# Changing a minibinder against a bacterial maltose acetyltransferase domain-containing protein

The target is a bacterial maltose acetyltransferase domain-containing protein.

Target sequence: MDRQSMLHSQKIYFCTDEELAKQQMQCLEILYDYNQTRPSEGEKRGEILQRLLGAVGDNCYLEPPLRANWGRHTYLGDNVYANFNLTLVDDTYIYIGNSVMIGPNVTIATAGHPIEPALCRE

Starting binder sequence: GRRVILSVREGDGDWVTVDSEEFAELPDDEDELEFELEDDVTVTLERDGDARIMKIEIGDVTVTVTIDDDVVRLDSDGPAMINLRVEN

Co-folded model of the target and the binder:
Amino acid sequence: MDRQSMLHSQKIYFCTDEELAKQQMQCLEILYDYNQTRPSEGEKRGEILQRLLGAVGDNCYLEPPLRANWGRHTYLGDNVYANFNLTLVDDTYIYIGNSVMIGPNVTIATAGHPIEPALCRE
Amino acid sequence: GRRVILSVREGDGDWVTVDSEEFAELPDDEDELEFELEDDVTVTLERDGDARIMKIEIGDVTVTVTIDDDVVRLDSDGPAMINLRVEN
Repeated sequence: MDRQSMLHSQKIYFCTDEELAKQQMQCLEILYDYNQTRPSEGEKRGEILQRLLGAVGDNCYLEPPLRANWGRHTYLGDNVYANFNLTLVDDTYIYIGNSVMIGPNVTIATAGHPIEPALCRE
Repeated sequence: GRRVILSVREGDGDWVTVDSEEFAELPDDEDELEFELEDDVTVTLERDGDARIMKIEIGDVTVTVTIDDDVVRLDSDGPAMINLRVEN
């Protein structure tokens, strides 16, 4: 392996890790806002949930606190309810179908690292 | 595989819990095994390509967990309370 290939691979790897960390931090900032909502702020909480997750159908409600390392990789159908302390380790994808009712303290974890980012070109 | 612990309760009934480490894996030449745990409760383990599927049927409700590669999907076709843990 020549030196240029090693330097190129090293640059791509570093950019990928830094970009993923930045994207993840953005997700965690939104999650923090979600968990700061008051019980009387259902409309605001729902709007934040739409920004936090990859998709949210109609009439979904997740009781705070919500825990996730991304959120962006989780997709909800319609009429999904989750009780307190749902934990989503969504390094890859989590799909929760319509009308699922989740009890308290549920952990759904995917394996491994986030699947390859589209690129670190240049 | 991954360890799946799925618990389902219909209405005010008892929780039914299935822990994938308590079942034998599907043999390489079978795509499905079905278990009757008690009246009106059926557990099915399925293989569809690389996907592994666990179903709990209680009455008219079927709760399904699908693990396909690193992706986890949870579905229900009726009202039931669900507790789920998926672990490496």

All structures and binding outcomes here are computed predictions, with nothing measured by experiment.

## Binder strand 7 and nearby positions

Q: Binder Val71, on strand 7, rests against target Tyr93 and Tyr95. Where is the V71N variant predicted to land relative to the starting design?

A: Above it. Asn71 gives up Tyr95 but stays against Tyr93 and hydrogen bonds to its backbone, which probably outweighs the lost contact. This variant becomes the parent sequence, the best design so far, on which further changes are made.

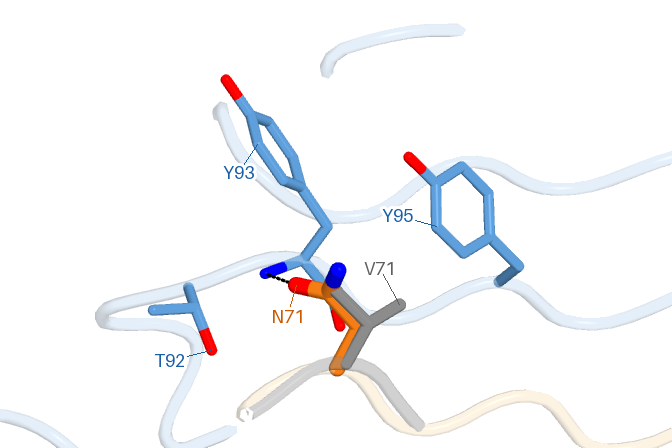
V71N beside target Thr92, Tyr93 and Tyr95, with the old side chain gray, the new one orange and the target's residues blue. Here and below, any dashes link polar atoms that lie close in one sampled model; the text counts only contacts that most of the models share.

Q: Binder Asp70, in a loop, touches target Thr92 and Ala111 and hydrogen bonds to His113, while its backbone bonds to Thr92. Is a gain, a loss or no difference predicted from D70N?

A: Little difference, so the parent sequence stays. Asn70 keeps only the Thr92 interactions, suggesting that the charge and the other contacts contribute little.

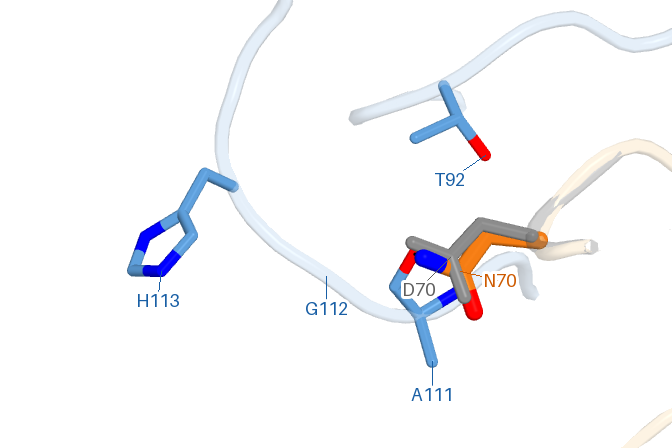
D70N beside target Thr92, Ala111, Gly112 and His113.

Q: Binder Asn71 bonds to target Tyr93, Arg73 lies against Tyr95, Ser76 grazes Asn98 and Val100, and Met81 covers Met101 through Gly103. What would you expect N71V/R73Y/S76K/M81W to do to binding strength?

A: Probably weaken it greatly, according to the prediction. The binder cannot be placed reliably on the target. Undoing V71N may contribute, but no single change can be blamed.

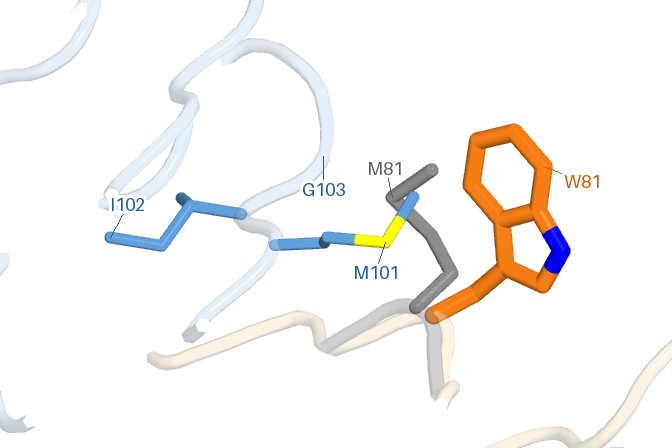
M81W, overlaid on the earlier design's pose, with target Met101, Ile102 and Gly103.

Q: Binder Val72 pairs its backbone with target Tyr93 and Tyr95 and sits against Ile108. Where should the V72F variant land relative to the parent sequence?

A: Far below it in the prediction. Phe72 keeps those contacts, but binder Met81 loses target Ile102 and Gly103, and binder Leu84 loses its backbone bond to target Thr107. The ring seems too large for this space and may lever strand 8 away.

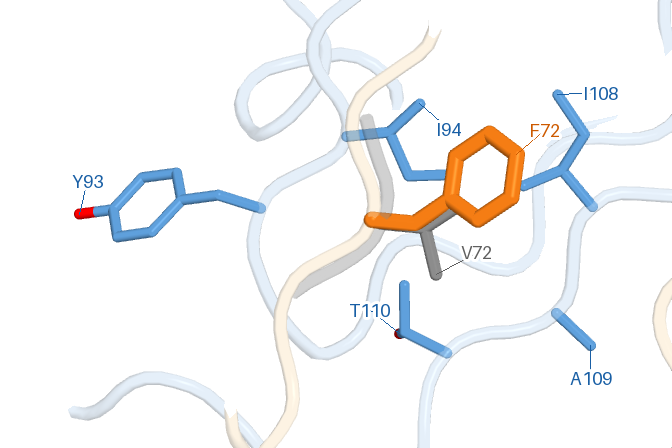
V72F among target Tyr93, Ile94 and Ile108 through Thr110.

## Binder strand 8 and its surroundings

Q: On strand 8, binder Met81 lies over target Met101, Ile102 and Gly103, and binder Asn83 touches target Val106. Gain, loss or no difference from M81W/N83L?

A: A predicted gain, and both changes join the parent sequence. Trp81 keeps the methionine's contacts and reaches the target's own Tyr81, while Leu83 adds target Gly103 and Pro104. Further along, binder Arg85 now bonds to target Thr107, and binder Val86 meets target Ile108. Broader nonpolar contact is the likely reason, though the credit cannot be divided between the changes.

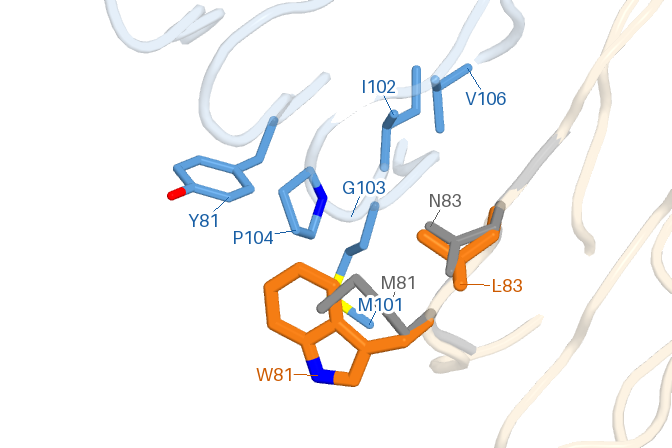
M81W/N83L with target Tyr81, Met101 through Pro104, and Val106.

Q: Binder Arg73 leans on target Tyr95, and binder Leu83 spans target Gly103, Pro104 and Val106. What, if anything, would you expect R73Y/L83V to do to binding?

A: It is predicted to weaken it sharply. Tyr73 still meets Tyr95, but Val83 reaches only Val106. The recently gained contacts of binder Arg85 and Val86 vanish, although binder Arg2 picks up a bond to the backbone of target Ala109. Valine may be too short, but the tyrosine could also be responsible.

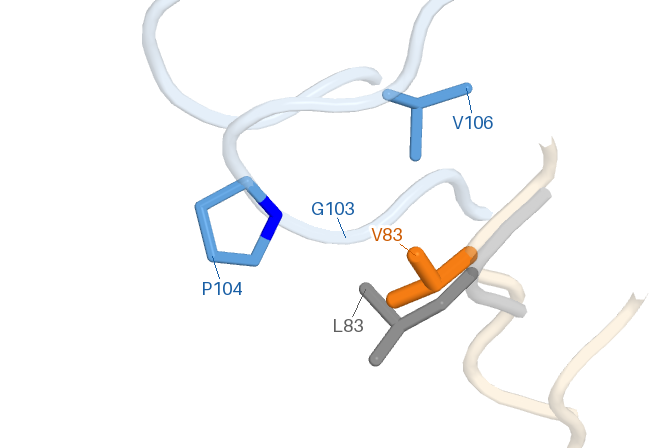
L83V beside target Gly103, Pro104 and Val106.

Q: Binder Asn71 bonds to target Tyr93, Val72 pairs with Tyr93 and Tyr95 and touches Ile108, Asp75 skims Gly97 and Val100, and Arg85 bonds to Thr107. Where does the N71W/V72L/D75S/R85L variant land relative to the parent sequence?

A: Far below it, with no dependable arrangement predicted for the complex. The side chains that bonded to Tyr93 and Thr107 are gone, and leucine may crowd position 72, but these effects cannot be separated.

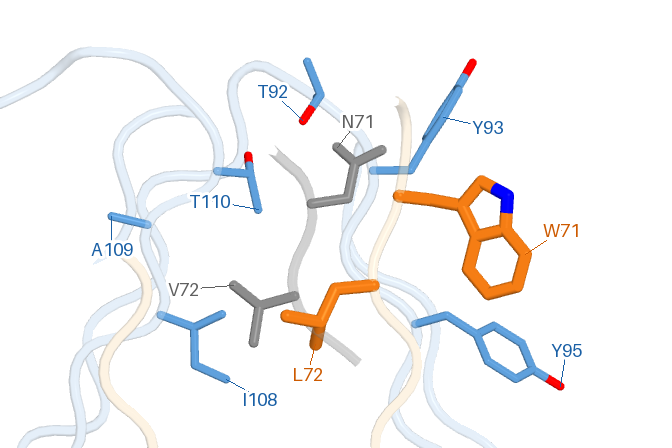
N71W/V72L with target Thr92, Tyr93, Tyr95 and Ile108 through Thr110.

Q: Binder Asp70 contacts target Thr92 and Ala111, while binder Arg85 lies against target Thr107 and bonds to it. Gain, loss or no difference from D70Y/R85E?

A: A large predicted loss. Tyr70 keeps Thr92 and adds backbone pairing with target Tyr93 but leaves Ala111, and Glu85 hardly reaches Thr107. Binder Asn71 also loses target Tyr93, and binder Leu83 loses target Pro104. The changes appear to unsettle both strands, though neither is tested alone.

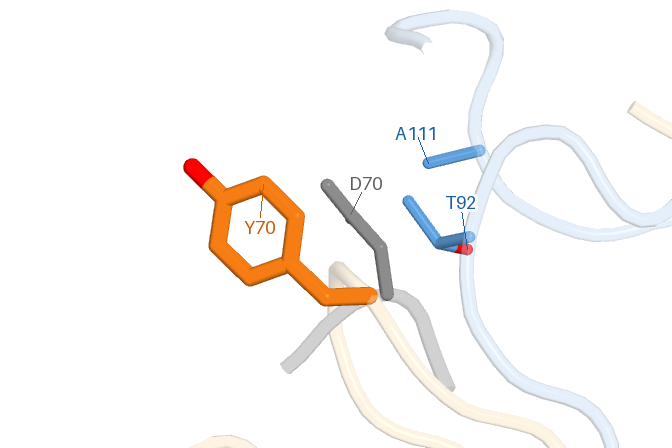
D70Y beside target Thr92 and Ala111.

Q: Binder Arg2, in a loop, touches target Thr110, and binder Ser76 brushes target Asn98 and Val100. Binder Glu38 on strand 3 and Glu87 on strand 8 have no lasting target contact. How would you expect R2N/E38A/S76A/E87L to affect binding strength?

A: It is predicted to strengthen binding, and all four changes enter the parent sequence. Asn2 grazes target Ala109, Leu87 grazes Thr107 and Ala109, Ala76 keeps the serine's faint contacts, and Ala38 stays out of the interface. Binder Leu83 even loses target Val106. These contacts do not explain the gain.

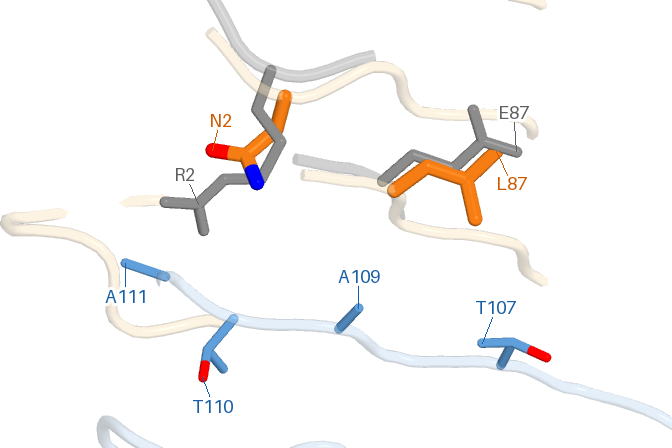
R2N/E87L near target Thr107, Ala109, Thr110 and Ala111.

## Around target Ile102 and Ile108

Q: Binder Val72 pairs with target Tyr93 and Tyr95 beside Ile108, and binder Ile82 pairs with target Met101 and Gly103. Binder Arg85 now only skims target Asn105 and Thr107, and the terminal Asn88 rests on target Ala111. Where does V72A/I82R/R85K/N88Q land relative to the parent sequence?

A: Far below it, and the prediction finds no trustworthy fit. Alanine may leave a gap beside Ile108, and Arg82 may bring charge into nonpolar surroundings, but the individual effects are unknown.

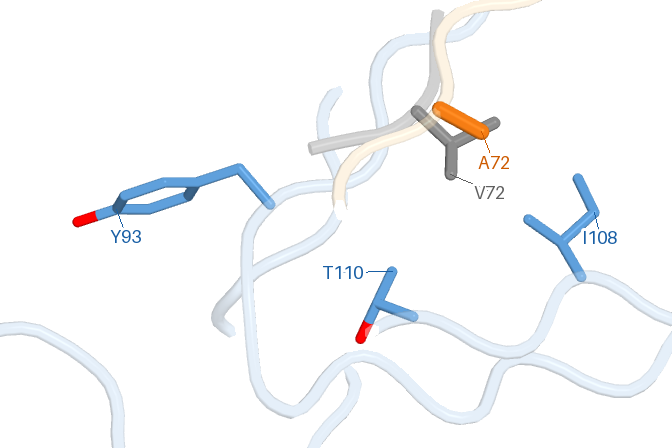
V72A, overlaid on the earlier design's pose, with target Tyr93, Ile108 and Thr110.

Q: Binder Leu74 pairs its backbone with target Tyr95 and Gly97 and nestles against Val100 and Ile102. Binder Asn88 touches target Ala111. Gain, loss or no difference from L74E/N88S?

A: A large predicted loss, leaving the binder's position uncertain. Burying a carboxylate against valine and isoleucine would strip away its water without offering a polar partner. That makes Glu74 the likelier cause, although Ser88 may contribute.

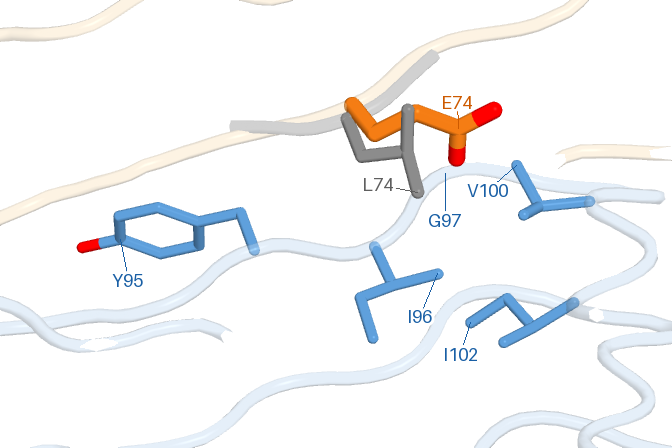
L74E, overlaid on the earlier design's pose, with target Tyr95 through Gly97, Val100 and Ile102.

Q: Binder Arg73 lies on target Tyr95, Ala76 brushes Asn98 and Val100, loop residue Ala80 just reaches Met101, and Ile82 pairs with Met101 and Gly103. What would you expect R73A/A76L/A80S/I82F to do to binding?

A: Predicted binding is much weaker, and no reliable complex emerges. Ala73 may give up the contact with Tyr95, and Phe82 may crowd the paired strands, though neither idea is tested separately.

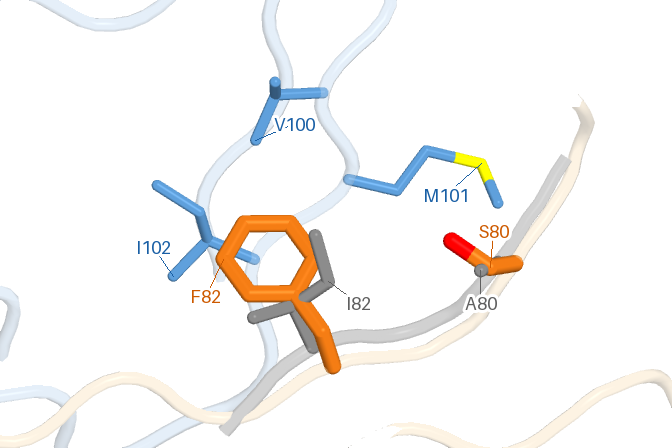
A80S/I82F, overlaid on the earlier design's pose, with target Val100, Met101 and Ile102.

Q: The parent sequence still has Leu74 against target Val100 and Ile102, and Asn88 against target Ala111. Where does the L74D/N88F variant land?

A: Far below the parent sequence, again without a convincing predicted placement. Aspartate, like glutamate, would put charge on a greasy patch, and it is also poorly suited to strands. Both acidic variants point to position 74, but both alter position 88 too.

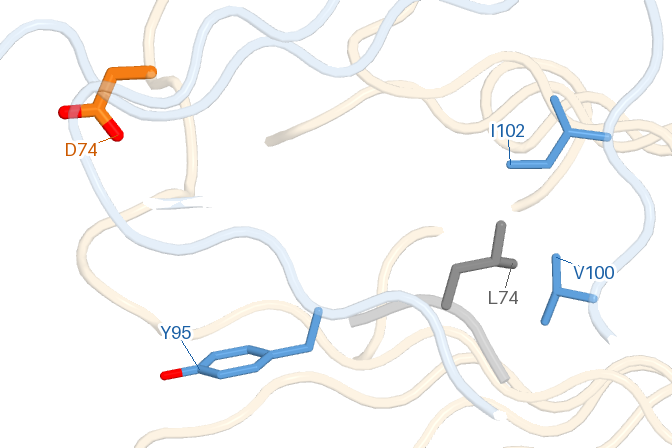
L74D, overlaid on the earlier design's pose, with target Tyr95, Val100 and Ile102.

Q: Binder Val72 sits against target Ile108, its backbone bonded to Tyr93 and Tyr95. Gain, loss or no difference from V72Y alone?

A: A large predicted loss, with no settled way for the binder to dock. Together with V72F, this suggests that the site has no room for an aromatic ring, and tyrosine adds a hydroxyl that could be costly to bury.

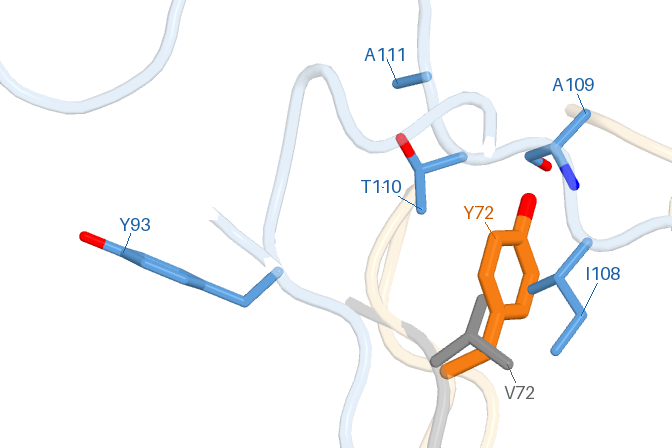
V72Y, overlaid on the earlier design's pose, with target Tyr93 and Ile108 through Ala111.

## The rim of the interface

Q: Binder Ala80, in the loop leading into strand 8, makes glancing contact with target Met101. What, if anything, would you expect A80P to do to binding strength?

A: It is predicted to weaken binding greatly. Pro80 keeps the glancing contact, and binder Pro79 now meets Met101 as well, so the contacts do not account for the loss. Consecutive prolines may restrict the loop in a way that strains the entry into the strand.

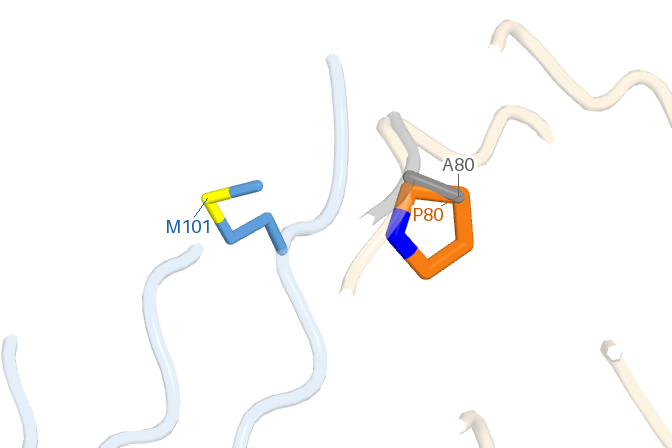
A80P beside target Met101.

Q: Binder Asn71 touches target Tyr93 and bonds to its backbone, while binder Arg85 lightly contacts target Asn105 and Thr107. Where does the N71I/R85Q variant land relative to the parent sequence?

A: About on par in the prediction, so the parent sequence stays. Ile71 loses the hydrogen bond but touches both Tyr93 and Tyr95 on the target, and Gln85 bonds to Thr107 and the backbone of Asn105. Since valine fares worse than asparagine at position 71, a loss there may be offset by a gain at position 85.

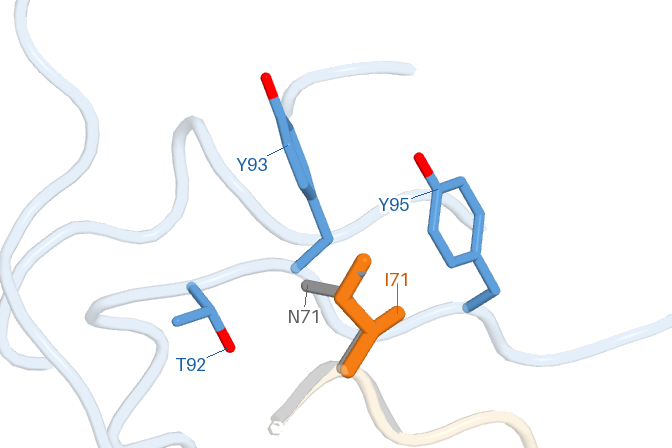
N71I beside target Thr92, Tyr93 and Tyr95.

## The whole interface

The best design carries R2N/E38A/V71N/S76A/M81W/N83L/E87L. It is predicted to be far better than the starting design, and its interface is modelled with confidence.

Final binder sequence: GNRVILSVREGDGDWVTVDSEEFAELPDDEDELEFELADDVTVTLERDGDARIMKIEIGDVTVTVTIDDDNVRLDADGPAWILLRVLN

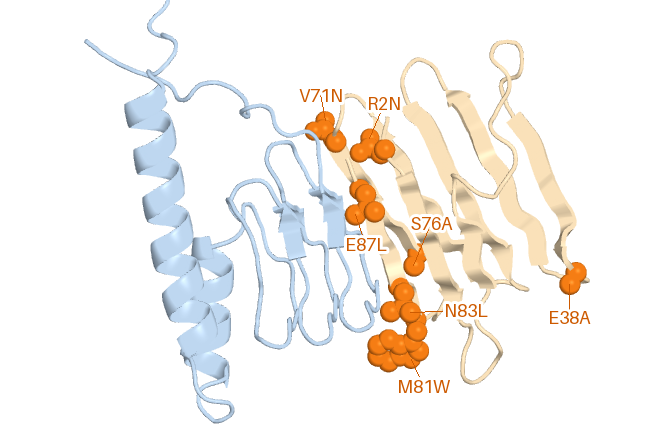
The final complex, with the target pale blue, the binder pale orange and the side chains that differ from the start as orange spheres.

The predictions favor a binder that pairs two strands with the target's backbone. Binder Val72 and Leu74 pair along target Tyr93 to Gly97, while binder Ile82, Leu84 and Val86 pair with target Met101, Gly103, Thr107 and Ala109. Aliphatic side chains appear to suit these positions, notably a compact valine at 72 against target Ile108 and leucine at 74 against target Val100 and Ile102.

Around that core, the predictions favor an asparagine at binder position 71 that bonds to the backbone of target Tyr93, and Trp81 together with Leu83 to cover target Tyr81 and the stretch from Met101 to Pro104. They disfavor aromatic rings at binder position 72 and proline at 80. Less certainly, because the evidence comes from combined changes, they also argue against acidic residues at 74, charge or extra bulk at 82, a shorter side chain at 83, and replacing Arg73.